Designing a nanobody against a helix-turn-helix transcriptional regulator from Arcobacteraceae

Target sequence: MKKINQKNIKEILNCELATVSRYLSGKREIKLSSALKVSKKLNVPVDIFTNADTQMKYFGKSFINTNIPNTKENIKV

Starting nanobody, numbered sequentially along its chain: ELQLVESGGGLVQAGGSLTVSCAASGFTISDSVVGWSRQAPGKERELVAAIDDEGDTGYADTVKGRFTISRDNAKNTLYLQMNSLKPEDTAMYYCAKDRLRGGRILSYWGQGTQVTVSG

The two are predicted to dock like this:
């Protein structure tokens, strides 16, 4: 199976590599629409941004730092 | 005005099936990208499944082939049919919608519904 890289995602989302890195590490929450777009275009599971095992399978490494919990805004407005 | 209300959770034996529902108000599900996420105690929230306004779906690798996301546009309700349940599927399940507010994109979810798989 061919591995993917962050540049593949950058080109799909038209964003900076730093933003892709923040999505993959969980430091920035990705929109559902963007996650699904990446999943469709690269034929990867939709949890590629939130699951370390999925990242290991498709990138060959994980970007999630397990010793720093990410704070995500959970806004109900 | 905008609301997402999850329901249908419960205790189920490993290998069993369960469907959770999300009733939406304040927007039309069929015009939106919506999904299900889950969070087990002590773990990060993870995206489980999503469906877009064209009906295309995506799944987490751990649930593919076992879970099915769907919607009933007449009831404005999102579903997650869960088959072949495993103890590791135990989590609070949330539906979610991307929402724009003040020029920012926000993730939004309801209060959740607990699914507990014993086995």
């Amino acid at each position: 199976m061919k591995k993917i890289n962050q540049k593949n995602i950058k080109e799909i989302l038209n964003c900076e590599l730093a933003t892709v890195s923040r999505y993959l590490s969980g430091k920035r929450e990705i929109k559902l629409s963007s996650a699904l777009k990446v999943s469709k275009k690269l034929n990867v599971p939709v949890d590629i941004f939130t699951n370390a095992d999925t990242q290991m399978k498709y990138f060959g490494k994980s970007f999630i730092n397990t010793n720093i919990p990410n704070t995500k805004e959970n806004i109900k407005v | 005005e905008l609301q997402l209300v999850e329901s249908g959770g419960g205790l189920v034996q490993a290998g069993g099936s369960l469907t959770v529902s999300c009733a939406a108000s304040g927007f039309t599900i069929s015009d939106s990208v919506v999904g299900w996420s889950r969070q087990a105690p002590g773990k990060e929230r993870e995206l489980v499944a999503a469906i877009d306004d064209e009906g295309d779906t995506g799944y987490a690798d751990t649930v593919k082939g076992r879970f099915t996301i769907s919607r009933d546009n007449a009831k404005n309700t999102l579903y997650l049919q869960m088959n072949s349940l495993k103890p590791e599927d135990t989590a609070m399940y949330y539906c979610a919608k991307d929402r724009l507010r003040g020029g920012r994109i926000l993730s939004y979810w309801g209060q959740g519904t607990q699914v507990t798989v014993s086995g």

Nothing here was measured: all structures and effects on binding are a model's predictions.

1. Problem: What happens when the starting binder, the first baseline, changes from G to L at position 58 in CDR2? Solution: The calculation strongly disfavors it. G58 lies just within reach of target L36 and V46, and with leucine the binder cannot be placed reliably. There is probably too little room for a bulky side chain.

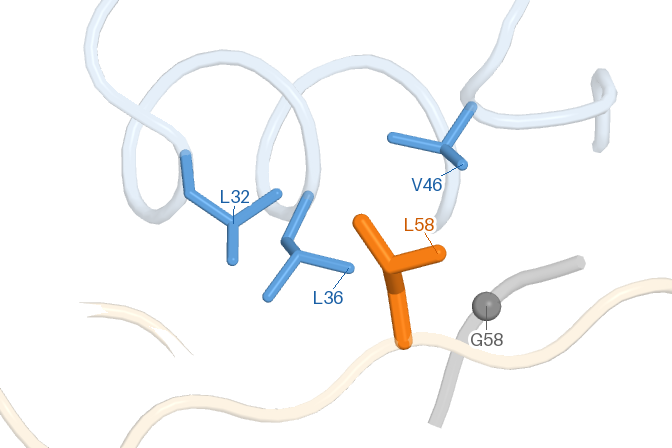
G to L at position 58, with the old residue gray, the new one orange and target L32, L36 and V46 blue. Each close-up shows one of several predicted models, with close polar atoms joined by dashes; some don't hold up in repeat predictions, and the text doesn't count them.

2. Problem: What about Y to G at position 59 in CDR2, with D to S at position 98 in CDR3? Solution: The pair is predicted to be highly damaging. In the baseline, Y59 and target V46 share a backbone hydrogen bond, while D98 rests against target K31 and L32 and hydrogen-bonds to the backbone of L32 and S33. No dependable complex emerges. Glycine may loosen the backbone, or serine may be too short for those bonds.

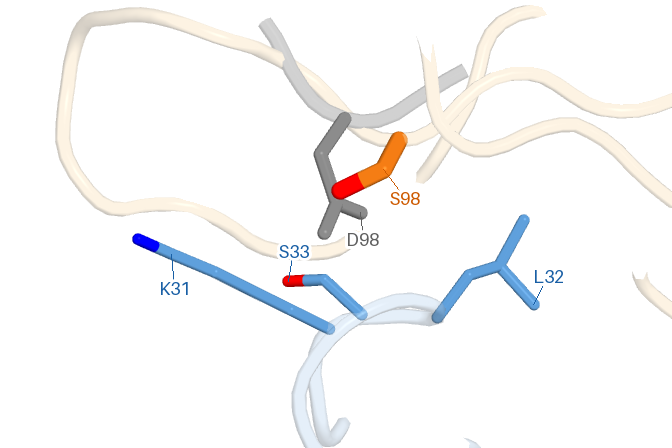
D to S at position 98, beside target K31, L32 and S33.

3. Problem: How does I to Y at position 51 in CDR2 fare with D to M at position 98? Solution: This mutant is disfavored by the calculation. I51 only grazes target L36, whereas methionine gives up the oxygens D98 uses for hydrogen bonding. The mutant's placement is uncertain, and the two effects cannot be separated here.

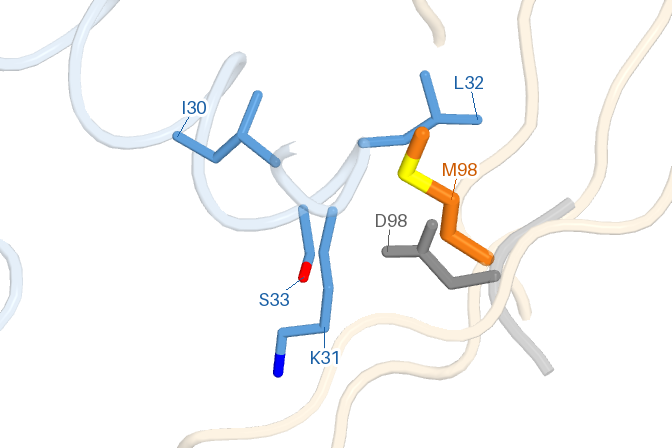
D to M at position 98, overlaid on the baseline pose near target I30 to S33.

4. Problem: What does S to N at position 107 in CDR3 do? Solution: It is predicted to be neutral, so serine stays. S107 skims target E29 and I30, while asparagine hydrogen-bonds to E29 and the backbone of I30 and L32. The cost of stripping water from these polar groups may cancel the gain.

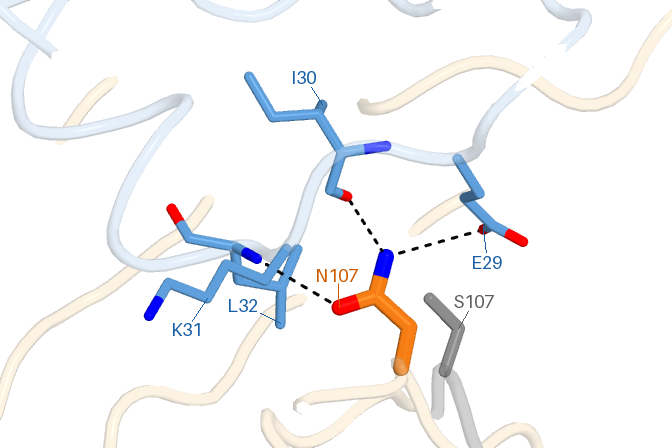
S to N at position 107 near target E29 to L32, with the old binder overlaid on the new pose.

5. Problem: What follows from G to P at position 58, with R to K at position 101 in CDR3? Solution: The predicted effect is deleterious. Proline fits more closely against target L36 and V46, but lysine loses the contact R101 made with target V77. That loss, or backbone strain from proline, could outweigh the added packing.

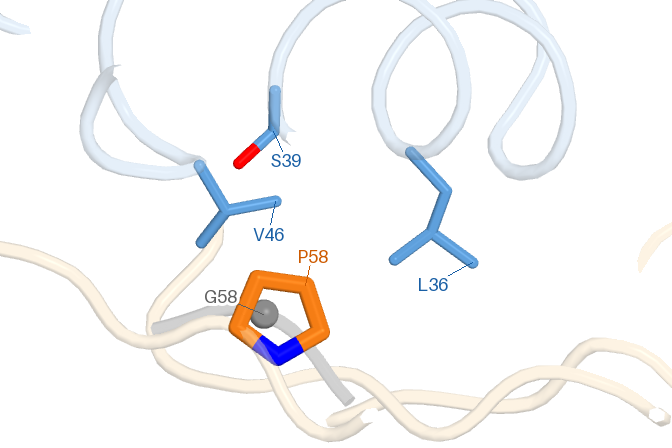
G to P at position 58, beside target L36, S39 and V46.

6. Problem: How does G to Y at position 58 compare? Solution: It is predicted to be severely damaging. Glycine's light touch on target L36 and V46 gives way to a complex the model cannot settle. As with leucine, crowding is the likely cause.

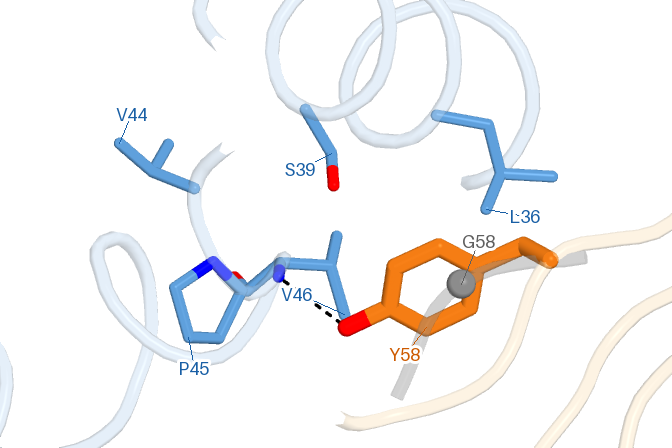
G to Y at position 58, among target L36, S39 and V44 to V46.

7. Problem: What is the effect of S to W at position 107? Solution: The calculation favors it, and this mutant becomes the baseline. Serine's marginal contacts with target E29 and I30 are exchanged for an equally marginal one with target I75. Tryptophan offers more nonpolar surface, but these contacts do not explain the gain.

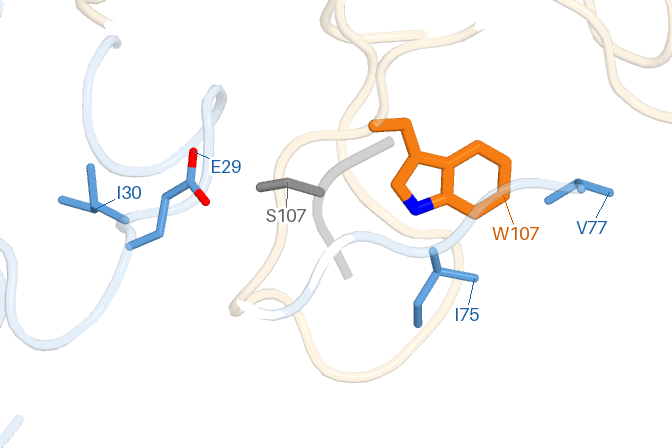
S to W at position 107, with target E29, I30, I75 and V77.

8. Problem: What about A to S at position 50 in CDR2, with G to T at position 103 in CDR3? Solution: Together they are predicted to be strongly deleterious. A50 brushes target L32 and L36, G103 has no lasting target contact, and the mutant finds no convincing orientation. A hydroxyl may be unwelcome beside two leucines, or the loop may need glycine's flexibility.

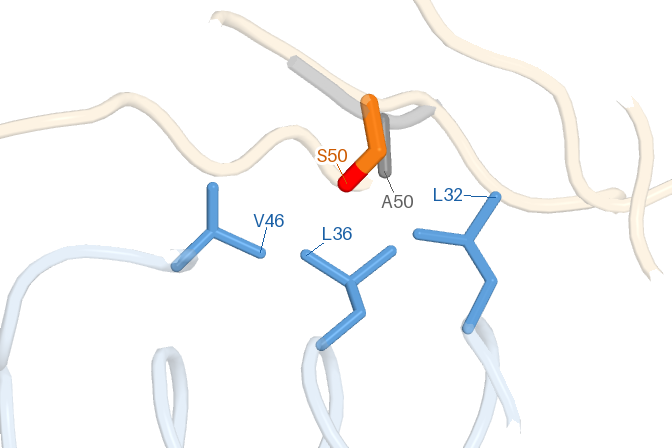
A to S at position 50, near target L32, L36 and V46.

9. Problem: How does A to L at position 96 in CDR3 fare? Solution: It is predicted to be tolerated, without advantage, and is not kept. Leucine presses against target L32, which alanine scarcely reaches. There seems to be room here, but little reward for filling it.

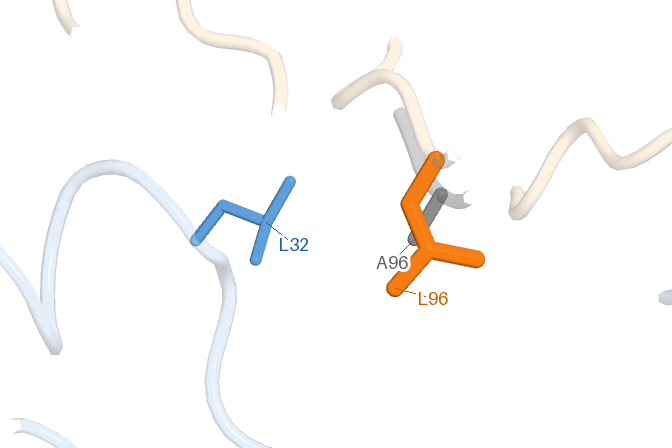
A to L at position 96, beside target L32.

10. Problem: What does D to N at position 52 in CDR2 do? Solution: The prediction is neutral, and D52 stays. Asparagine still lies against target L36 but, being uncharged, loses the salt bridge to target K40. Binder D56 loses its bridge to K40 too, suggesting that these charge pairs contribute little.

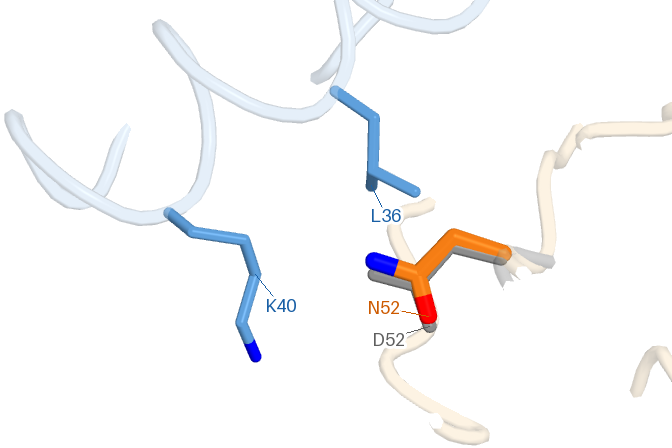
D to N at position 52, with target L36 and K40.

11. Problem: What comes of G to S at position 58, with R to T at position 104 in CDR3? Solution: The calculation disfavors the pair. Serine turns glycine's faint contacts into packing against target V46 and hydrogen bonds to target S39 and the V46 backbone. Neither residue at 104 steadily engages the target, so the contacts leave the decline unexplained.

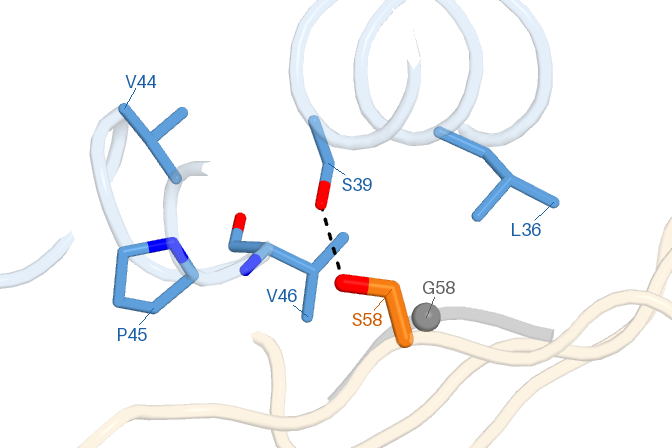
G to S at position 58, near target L36, S39 and V46.

12. Problem: How does I to Y at position 51 fare with G to Q at position 103? Solution: The combination is predicted to be neutral and is not carried forward. The slight contact with target L36 disappears, and position 103 remains uninvolved. This tolerance suggests, without proving, that M98 and S50 caused the trouble in mutants 3 and 8.

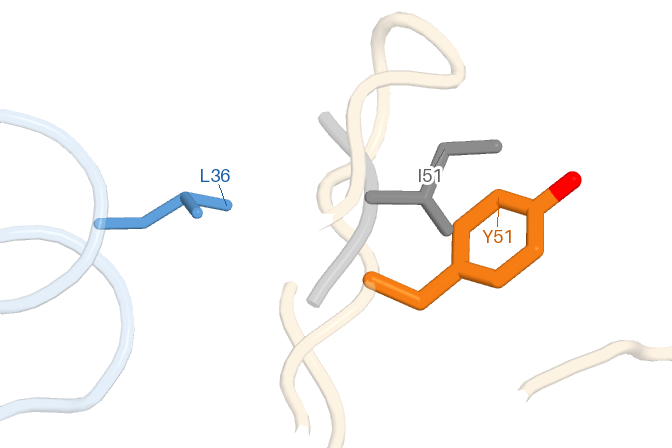
I to Y at position 51, with target L36.

13. Problem: What about W to F at position 107? Solution: It is predicted to be damaging. Where tryptophan grazes target I75, the smaller ring nestles against target I30, K31 and L32, and binder R45 loses its salt bridge to target E29. More local packing need not improve a design.

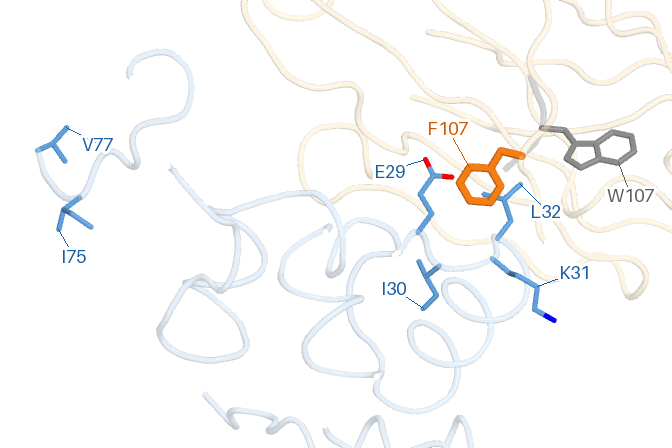
W to F at position 107, with target E29 to L32, I75 and V77.

14. Problem: What follows from D to W at position 98? Solution: This change is heavily disfavored by the calculation. D98 sits against target K31 to S33, hydrogen-bonding to the backbone there and to the S33 side chain. Tryptophan yields no trustworthy complex, probably because it is too large and cannot accept those bonds.

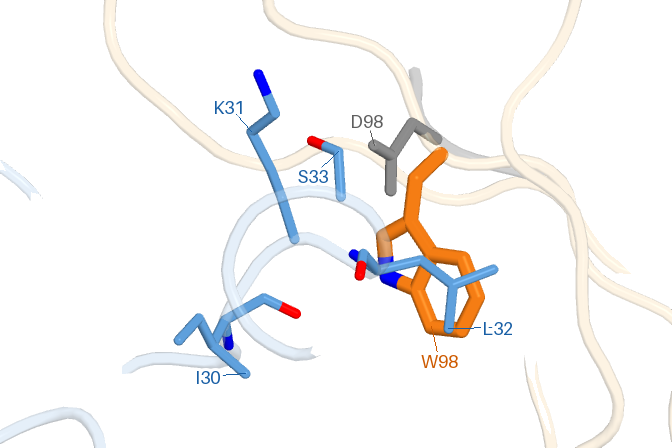
D to W at position 98, overlaid on the baseline pose near target I30 to S33.

15. Problem: And D to N at position 98? Solution: It is predicted to be neutral, leaving the baseline unchanged. Of aspartate's contacts, asparagine keeps only the packing and backbone hydrogen bond with target L32. The binder shifts: its D61 and I105 reach target Y58 and E29 respectively, while the R45 salt bridge and contacts with target D47 are lost. A charge at 98 appears dispensable.

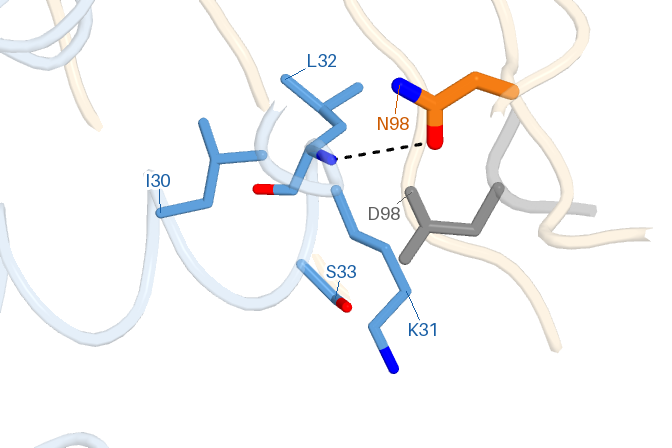
D to N at position 98, beside target I30 to S33.

16. Problem: What happens with V to L at position 33 in CDR1, plus R to N at position 99 in CDR3? Solution: A strongly deleterious effect is predicted. V33 fits against target L32 and S33, whereas R99 has no persistent target partner. The mutant cannot be positioned with confidence; leucine may crowd the helix, though R99 could matter for loop shape.

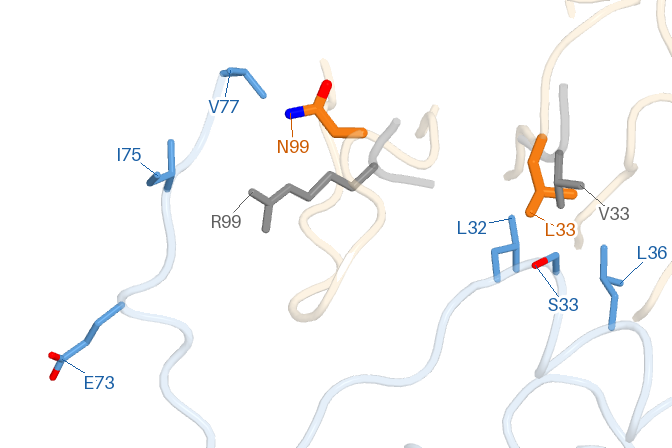
V to L at position 33 and R to N at position 99, with target L32, S33, L36, E73, I75 and V77.

17. Problem: What comes of S to D at position 32 in CDR1, with D to Q at position 98? Solution: The pair is predicted to be highly beneficial, and both changes join the baseline. Binder position 32 makes no steady target contact before or after. Glutamine keeps the packing with target K31 and L32 and the L32 backbone bond, but releases S33. The binder shifts, bringing its D61 against target Y58 and its I105 against target E29. Its R45 salt bridge goes, and its E46 and A60 leave target D47, perhaps easing repulsion between the two acids. Neither change alone can be credited.

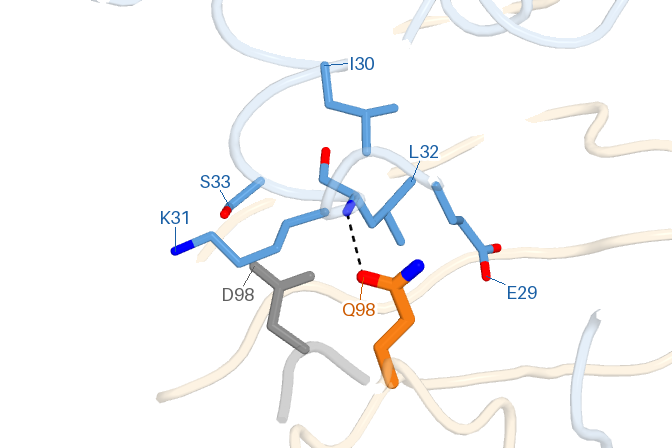
D to Q at position 98, beside target E29 to S33.

18. Problem: How does Q to D at position 98 fare with W to D at position 107? Solution: The calculation strongly disfavors this mutant. In the shifted baseline, W107 touches target L32, hydrogen-bonds to E29 and pairs its backbone with E73 and I75; D107 does none of this. D98 regains target S33, but the binder moves, its D61 leaving target Y58 and its E46 again approaching target D47. Both changes may contribute.

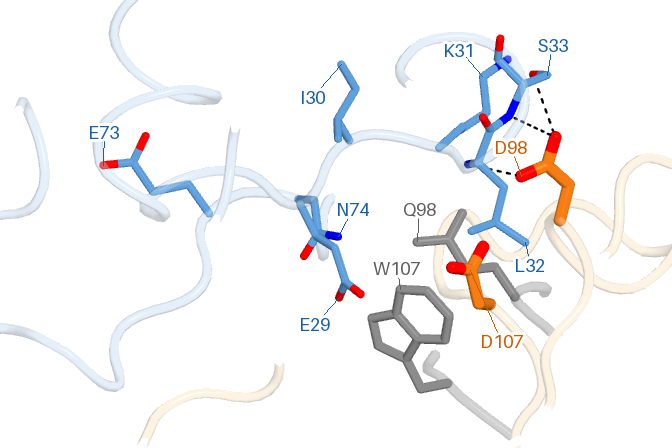
Q to D at position 98 and W to D at position 107, with target E29 to S33, E73 and N74.

19. Problem: What does W to M at position 107 do? Solution: It is predicted to be very damaging. W107 links target E29 and L32 with E73 and I75, and methionine gives no reliable arrangement. Hydrophobicity alone seems insufficient; the broad ring and its hydrogen-bond donor may both matter.

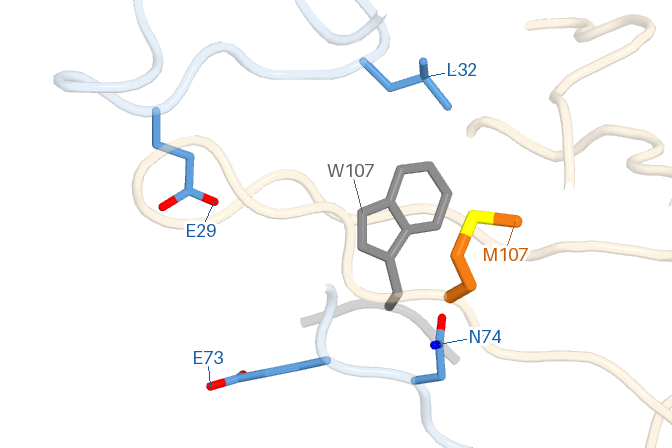
W to M at position 107, with target E29, L32, E73 and N74.

The best design overall is mutant 17, strongly favored over the start by the calculation and modelled with a confident interface. It carries S to D at position 32, D to Q at position 98 and S to W at position 107.

Final sequence: ELQLVESGGGLVQAGGSLTVSCAASGFTISDDVVGWSRQAPGKERELVAAIDDEGDTGYADTVKGRFTISRDNAKNTLYLQMNSLKPEDTAMYYCAKQRLRGGRILWYWGQGTQVTVSG

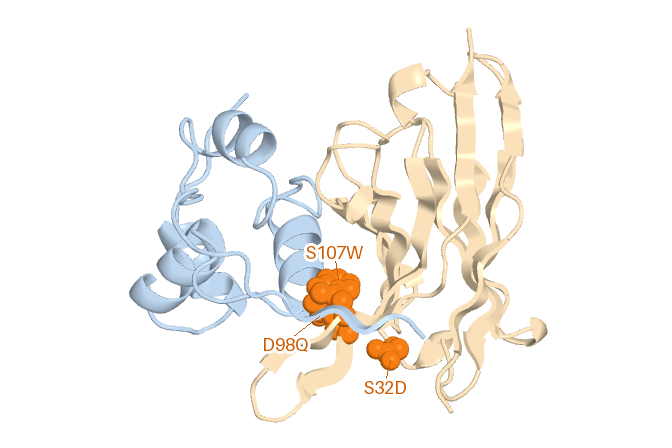
The final complex, with the target pale blue, the binder pale orange and the side chains that differ from the start as orange spheres.

The predictions favor a binder that surrounds target L32 with the nonpolar V33, L47, A50 and W107, and lays residues 106 to 109 along target E73 to V77, with backbone hydrogen bonds from W107 and W109. Position 107 prefers tryptophan over every alternative tried. Position 98 suits a side chain that accepts a hydrogen bond from the target L32 backbone, with glutamine, alongside binder D32, faring best. Elsewhere, binder Y59 pairs with the backbone of target V46, and the acidic D61 meets target K57 and Y58.

The predictions favor keeping glycine at binder position 58 and avoiding bulk there or large nonpolar residues at 98. Less certainly, they argue against enlarging V33, making A50 polar or holding E46 near target D47. Extra contacts alone bring no dependable gain in predicted binding.